Our target is the nucleoside diphosphate kinase regulator from Verrucomicrobiota, and our binder is a nanobody, numbered sequentially along its chain. Nothing here is measured in a lab: every structure and outcome is a computer prediction.

The target sequence: MNAADHMELSCVIAALGRLTERGRTELAALRTELERAEIVAPDEVPSDVITMNSRAELVDLDSNERMEFTLVFPREADIEEGRISVLAPLGTAMLGYHVGDEFEWVVPYGRRRLRVAAVRFQPEAALRAAA

The starting nanobody: EVQLVESGGGLVEAGGSLRLSCVASGLTIRSYDLAWFRQVPGQEREFVSHILRYFGPTYYADSVKGRFTISRDNAKNAMYLQMNELKPDDTAVYYCAASRSDGPSYTSPEDVDFWGQGTQVTVSS

Modelled complex:
Amino acid sequence: MNAADHMELSCVIAALGRLTERGRTELAALRTELERAEIVAPDEVPSDVITMNSRAELVDLDSNERMEFTLVFPREADIEEGRISVLAPLGTAMLGYHVGDEFEWVVPYGRRRLRVAAVRFQPEAALRAAA
Amino acid sequence: EVQLVESGGGLVEAGGSLRLSCVASGLTIRSYDLAWFRQVPGQEREFVSHILRYFGPTYYADSVKGRFTISRDNAKNAMYLQMNELKPDDTAVYYCAASRSDGPSYTSPEDVDFWGQGTQVTVSS
Repeated sequence: MNAADHMELSCVIAALGRLTERGRTELAALRTELERAEIVAPDEVPSDVITMNSRAELVDLDSNERMEFTLVFPREADIEEGRISVLAPLGTAMLGYHVGDEFEWVVPYGRRRLRVAAVRFQPEAALRAAA
Repeated sequence: EVQLVESGGGLVEAGGSLRLSCVASGLTIRSYDLAWFRQVPGQEREFVSHILRYFGPTYYADSVKGRFTISRDNAKNAMYLQMNELKPDDTAVYYCAASRSDGPSYTSPEDVDFWGQGTQVTVSS
């Protein structure tokens, strides 16, 4: 994760946590992920990792259905454009995984297993290519 | 301007089948988690089934599992509930529901953003 995105996510978490106790609870998983994240220069981020503003394809391992999402900050969310907020449970769950990784998405009454099939666009990789 | 319109209810003998439809206008169901609830007079609305917007995971209340099937058709902007092996205890008004919320529960009426008007299902013994 690059330093600018880490800082912006940290600010979002801090602001929402101050507003409500429910907001503080719902952000716990994202806060934990940020505390574990390695902050690296943008040119040192592996090209196959889901970062902020990355476009990734996920596979539901139970149904084999595939969907593509762009992971965005909350103000940029747009379900019809496939832009999922990092604060949404699926957005929080997918952040930081590599192509080929499997992870769980907590849904009502259970958990779904998903796999990262591809990272179609990663801002950090695009910047390296332009250089 | 948002409307969810249920249809397909009616009177059926125990063991029979019905298919409920919910057609939406003023919203695109692709962007919503969808659910069916039911209500017996004098009781709170009871969760029946849902289908999520991402990947389409489905879940059913224990009382209907194996007998009911929820589905969605984004092209027709509609959701369906196939009800098989109906029992007198399934008698209720059935409501379709839509939620945009990413909240932790879709089984509570408080999480629903839009409700339909309801369709009566009556199962005779």

CDR2 makes most of the contact. Its Y54 and F55 lie on a largely hydrophobic patch around target M67, F69 and W105, with L52 and P57 alongside. CDR1 touches target I79, while CDR3 reaches target A88, P89, P108 and Y109.

## Mutant 1

So here's the deal with S31→A/Y54→F/S101→D: it is predicted to bind better. F54 keeps the tyrosine's hydrophobic neighbors and adds target I79, which A31 also touches. Position 101 stays out of contact. Shedding two hydroxyls may suit this greasy surface, though no swap is tested alone. We carry all three forward.

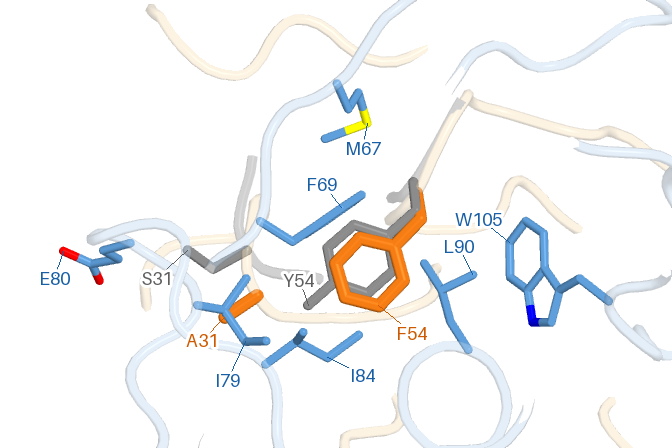
Y54→F and S31→A near target M67, F69, I79 and W105, with old side chains gray, new ones orange and target residues blue. Only one of the repeated predictions is pictured each time, with dashes for its possible hydrogen bonds; the description keeps to bonds found in a majority of the models.

## Mutant 2

The modelled interaction is essentially unaffected by L52→M/Y59→D. The longer M52 adds target P108 and Y109, and D59 still touches Y109. The hydrogen bond to Y109 passes from binder T107 to H50. These trades may cancel out, and we keep mutant 1.

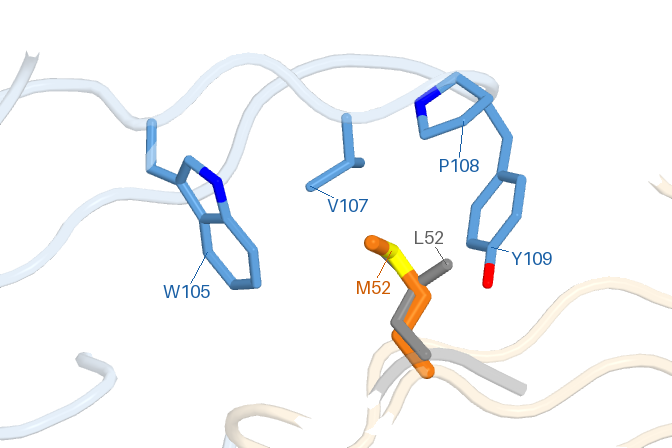
L52→M beside target W105, V107, P108 and Y109.

## Mutant 3

The binder carrying Y106→H/T107→D is predicted to outperform the best design so far. Position 106 exchanges packing on target P108 for a backbone hydrogen bond with Y109. Position 107 lets go of Y109, while binder F47 moves against it. That rearrangement may be what helps, and both swaps stay.

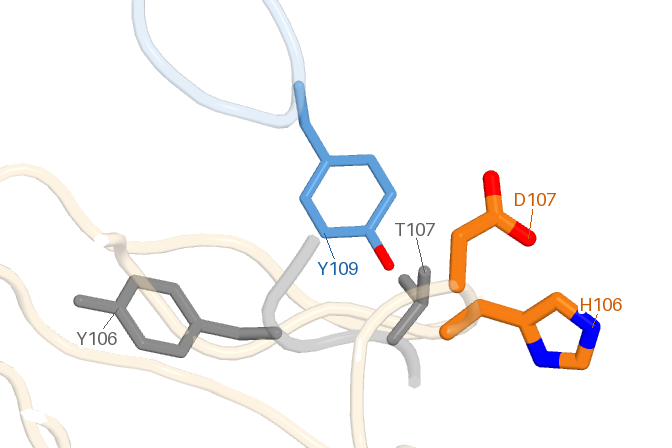
Y106→H and T107→D at target Y109, with the old binder laid onto the new pose.

## Mutant 4

For I29→F/D102→F, the computed outcome is negative. In mutant 3, binder D102 and D111 both form salt bridges with target R22, although D102 also sits near the like charge of target E26. Both bridges now vanish, and neither phenylalanine finds a steady contact, so the loss seems to go uncompensated.

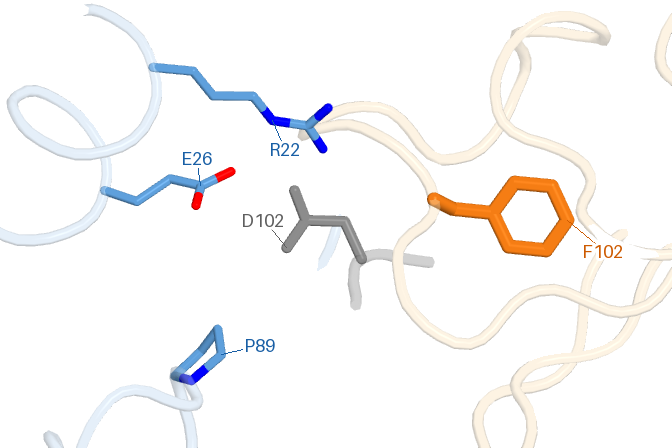
D102→F near target R22, E26 and P89.

## Mutant 5

As a result of F54→S/D102→K, a great deal of predicted affinity is lost. No reliable pose emerges, so we can only infer why. Serine is probably too small and polar for the hydrophobic patch, and lysine would put a positive charge near target R22.

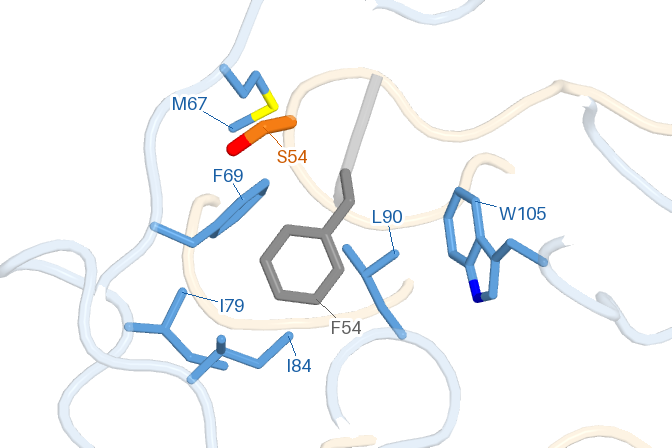
F54→S by target M67, F69, I84 and W105, with the mutant laid onto the earlier pose.

## Mutant 6

With F54→Y/P57→G/H106→Y, the modelled association seems to deteriorate sharply. The pose shifts. Y54 keeps the same neighbors, but G57 leaves target W105 and only grazes R112, while Y106 trades its backbone hydrogen bond for target P108. Replacing rigid proline with glycine may loosen CDR2, though two reversions share the result.

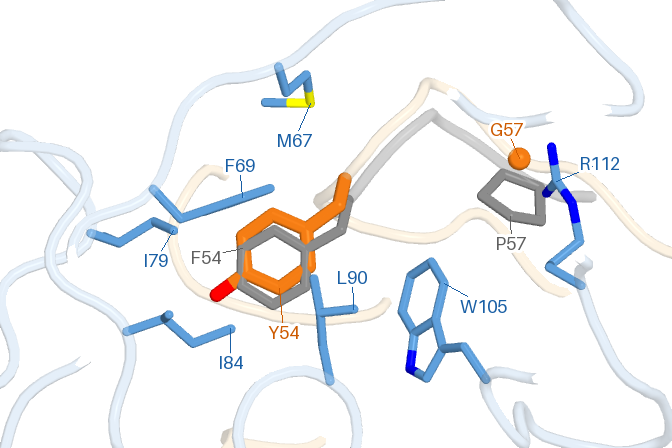
F54→Y and P57→G near target M67, F69, W105 and R112.

## Mutant 7

Next comes Y59→L/D111→H, which is predicted to bind far worse. L59 still touches target Y109, but H111 gives up the salt bridge to target R22. Binder R30, F47 and L52 each lose a contact too, so the damage may be spread across the interface.

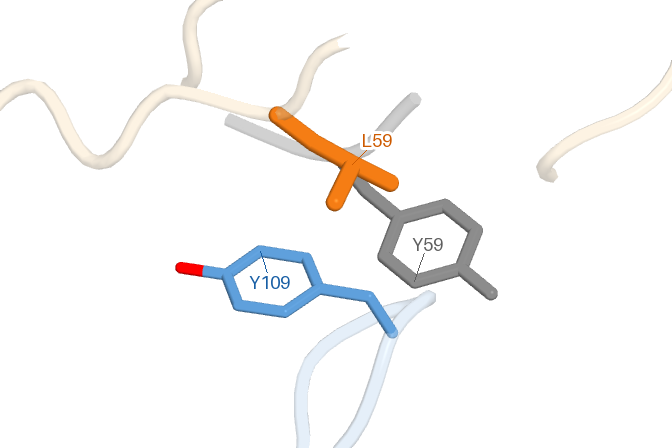
Y59→L against target Y109.

## Mutant 8

The predicted interaction suffers badly with R30→H/D102→G. In CDR1, R30 hydrogen-bonds to the backbone of target I79 and E80, whereas the shorter H30 rests on target M67. G102 has no side chain to pair with target R22. Binder A31 and Y32 pick up target E80, apparently without making up the difference.

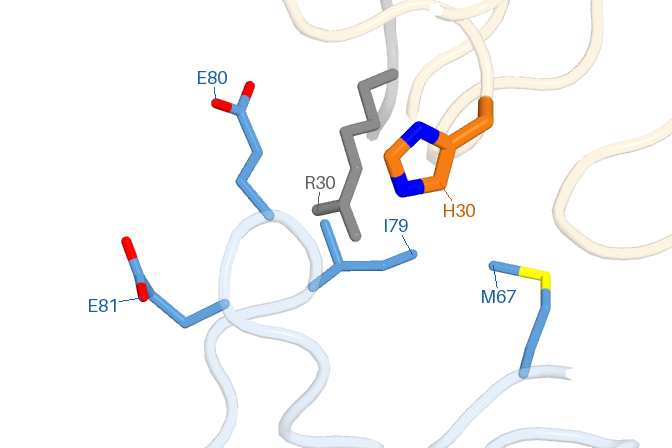
R30→H near target M67, I79 and E80.

## Mutant 9

The binder with L52→Y/F54→V falls far short of the best design so far in predicted binding. The model cannot place it with confidence. Valine is hydrophobic but probably lacks the ring's reach, and tyrosine may crowd the spot where leucine meets target W105 and V107.

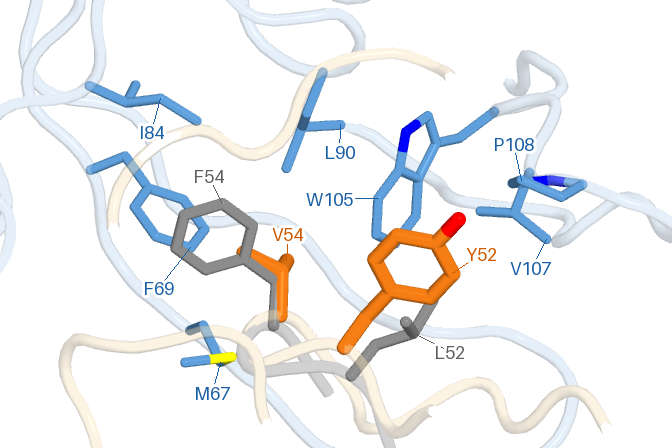
F54→V and L52→Y near target F69, L90, W105 and V107.

## Mutant 10

For L52→W/F55→E/D111→Y, the computed result is strongly negative. Again there is no trustworthy pose. F55 normally lies among target L58, M67, F69 and L114, close to the acidic D60 and E65, so glutamate plausibly costs packing and adds repulsion. Bulk at 52 and lost charge at 111 could contribute.

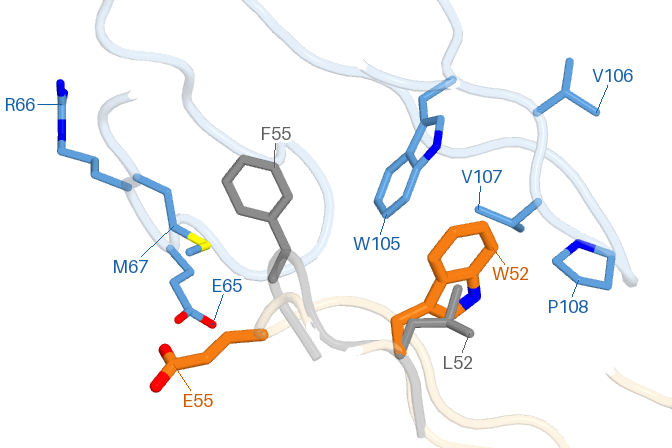
F55→E and L52→W near target E65, M67 and W105, with the mutant laid onto the earlier pose.

## Mutant 11

T28→R/R30→L/D111→W costs predicted affinity. Where T28 only brushes target E80, R28 packs against it and adds a backbone hydrogen bond. But L30 cannot make arginine's side-chain hydrogen bonds and settles on target M67, while W111 drops the bridge to target R22. The losses appear to outweigh the gain.

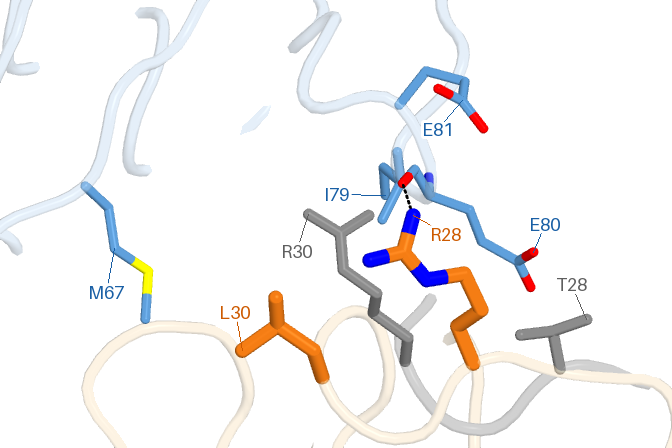
R30→L and T28→R near target M67, I79 and E80.

## Mutant 12

With P57→L/D102→E, the computed association seems to weaken. L57 keeps target W105 and R112. E102 preserves the charge, yet the longer side chain lies on target P89, and both bridges to target R22 disappear. Charge alone apparently does not secure that pairing.

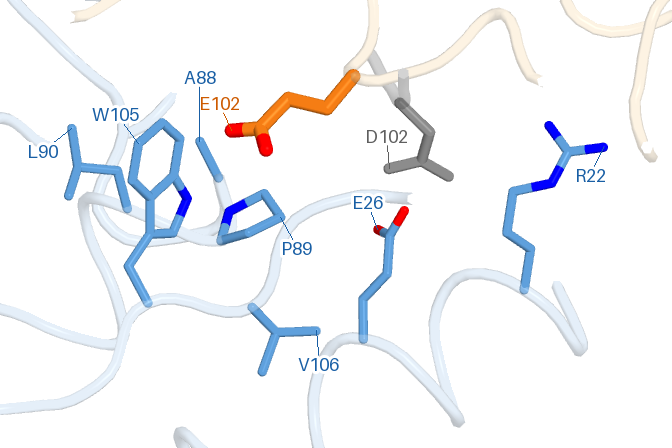
D102→E near target R22, E26 and P89.

## Mutant 13

Here's the story with A31→M/D111→Y: it is expected to bind worse. M31 adds target E80, but its neighbor R30 loses a hydrogen bond there, and binder R53 leaves target I79, perhaps through crowding. Y111 merely packs on target R22, where aspartate forms a salt bridge.

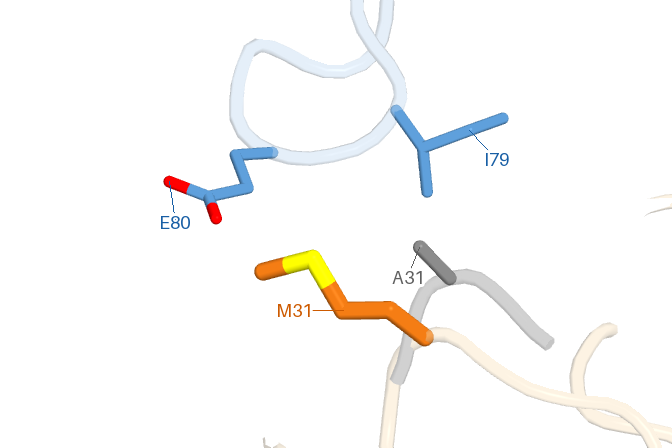
A31→M beside target I79 and E80.

## Mutant 14

The modelled interaction benefits from S99→I/D102→F. This time F102 settles on target I79, A88 and P89, apparently repaying the loss of both bridges to target R22. Position 99 makes no steady contact before or after. Since D102→F also appears in mutant 4, its context seems to matter: I99 might shape CDR3, or F29 might have hurt there. We keep both swaps.

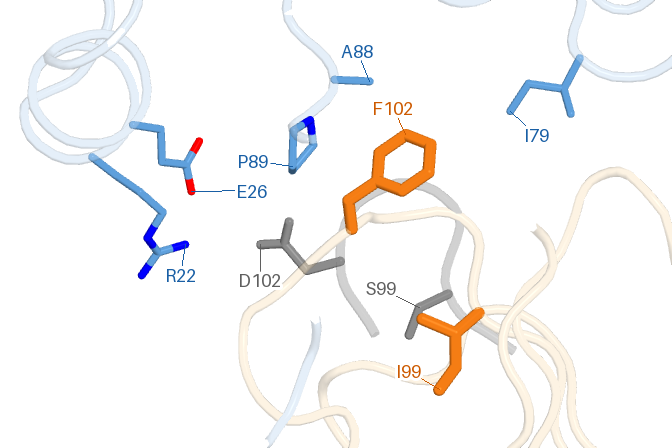
D102→F and S99→I near target R22, I79, A88 and P89.

## Mutant 15

The binder carrying P104→F/S105→L is predicted to do far worse than the best design so far. The original residues only skim target P108 and Y109. Now F104 touches target E26 and P89, and L105 meets P108, but binder H50, L52 and F54 each lose a contact. Added bulk or the missing proline may reshape CDR3 and disturb CDR2.

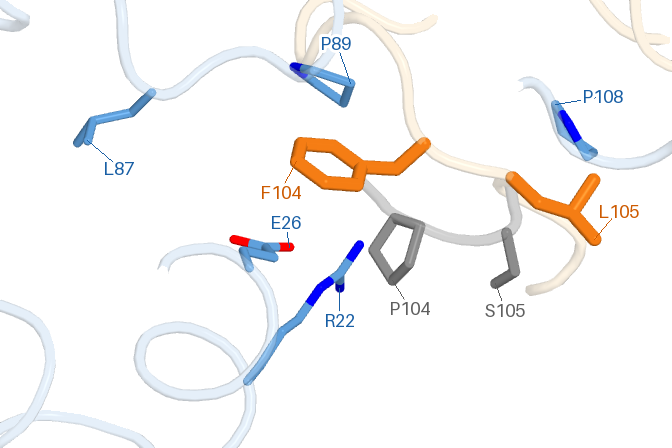
P104→F and S105→L near target E26, P89 and P108, with the old binder laid onto the new pose.

## What this target wants

The best design overall is mutant 14, carrying S31→A/Y54→F/S99→I/S101→D/D102→F/Y106→H/T107→D. It is predicted to bind far better than the start, with a confidently modelled interface.

Its sequence: EVQLVESGGGLVEAGGSLRLSCVASGLTIRAYDLAWFRQVPGQEREFVSHILRFFGPTYYADSVKGRFTISRDNAKNAMYLQMNELKPDDTAVYYCAAIRDFGPSHDSPEDVDFWGQGTQVTVSS

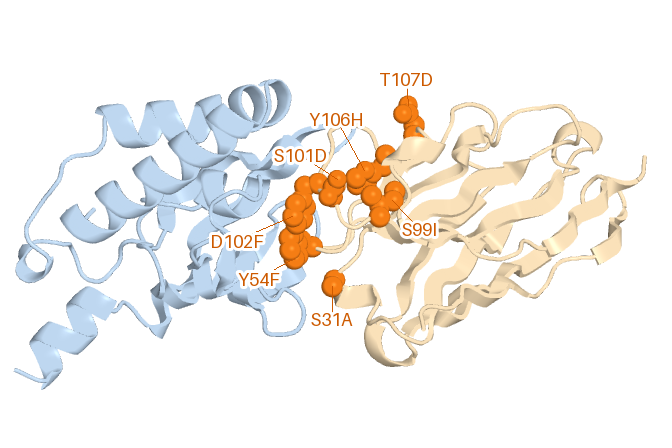
The final complex, with the target pale blue, the binder pale orange and side chains that differ from the start as orange spheres.

The swaps come in groups, so single-position lessons are inferences. The predictions favor aromatic rings at binder 54 and 55, ideally phenylalanines, covering target M67, F69 and W105. Around them, they favor leucine or methionine at 52, proline at 57, arginine at 30 and a small residue at 31.

In CDR3, they favor F102, accompanied by I99, against target I79, A88 and P89. They also favor H106 and D107, which in the final model pack on target P108 and hydrogen-bond to Y109, respectively. Keeping D111 looks prudent, since every mutant replacing it fares worse, although the final design manages without its salt bridge.

They disfavor small or charged residues at 54 and 55, large rings at 52, and bulk at 104 and 105. A new contact seems to pay only when the CDR2 core stays seated.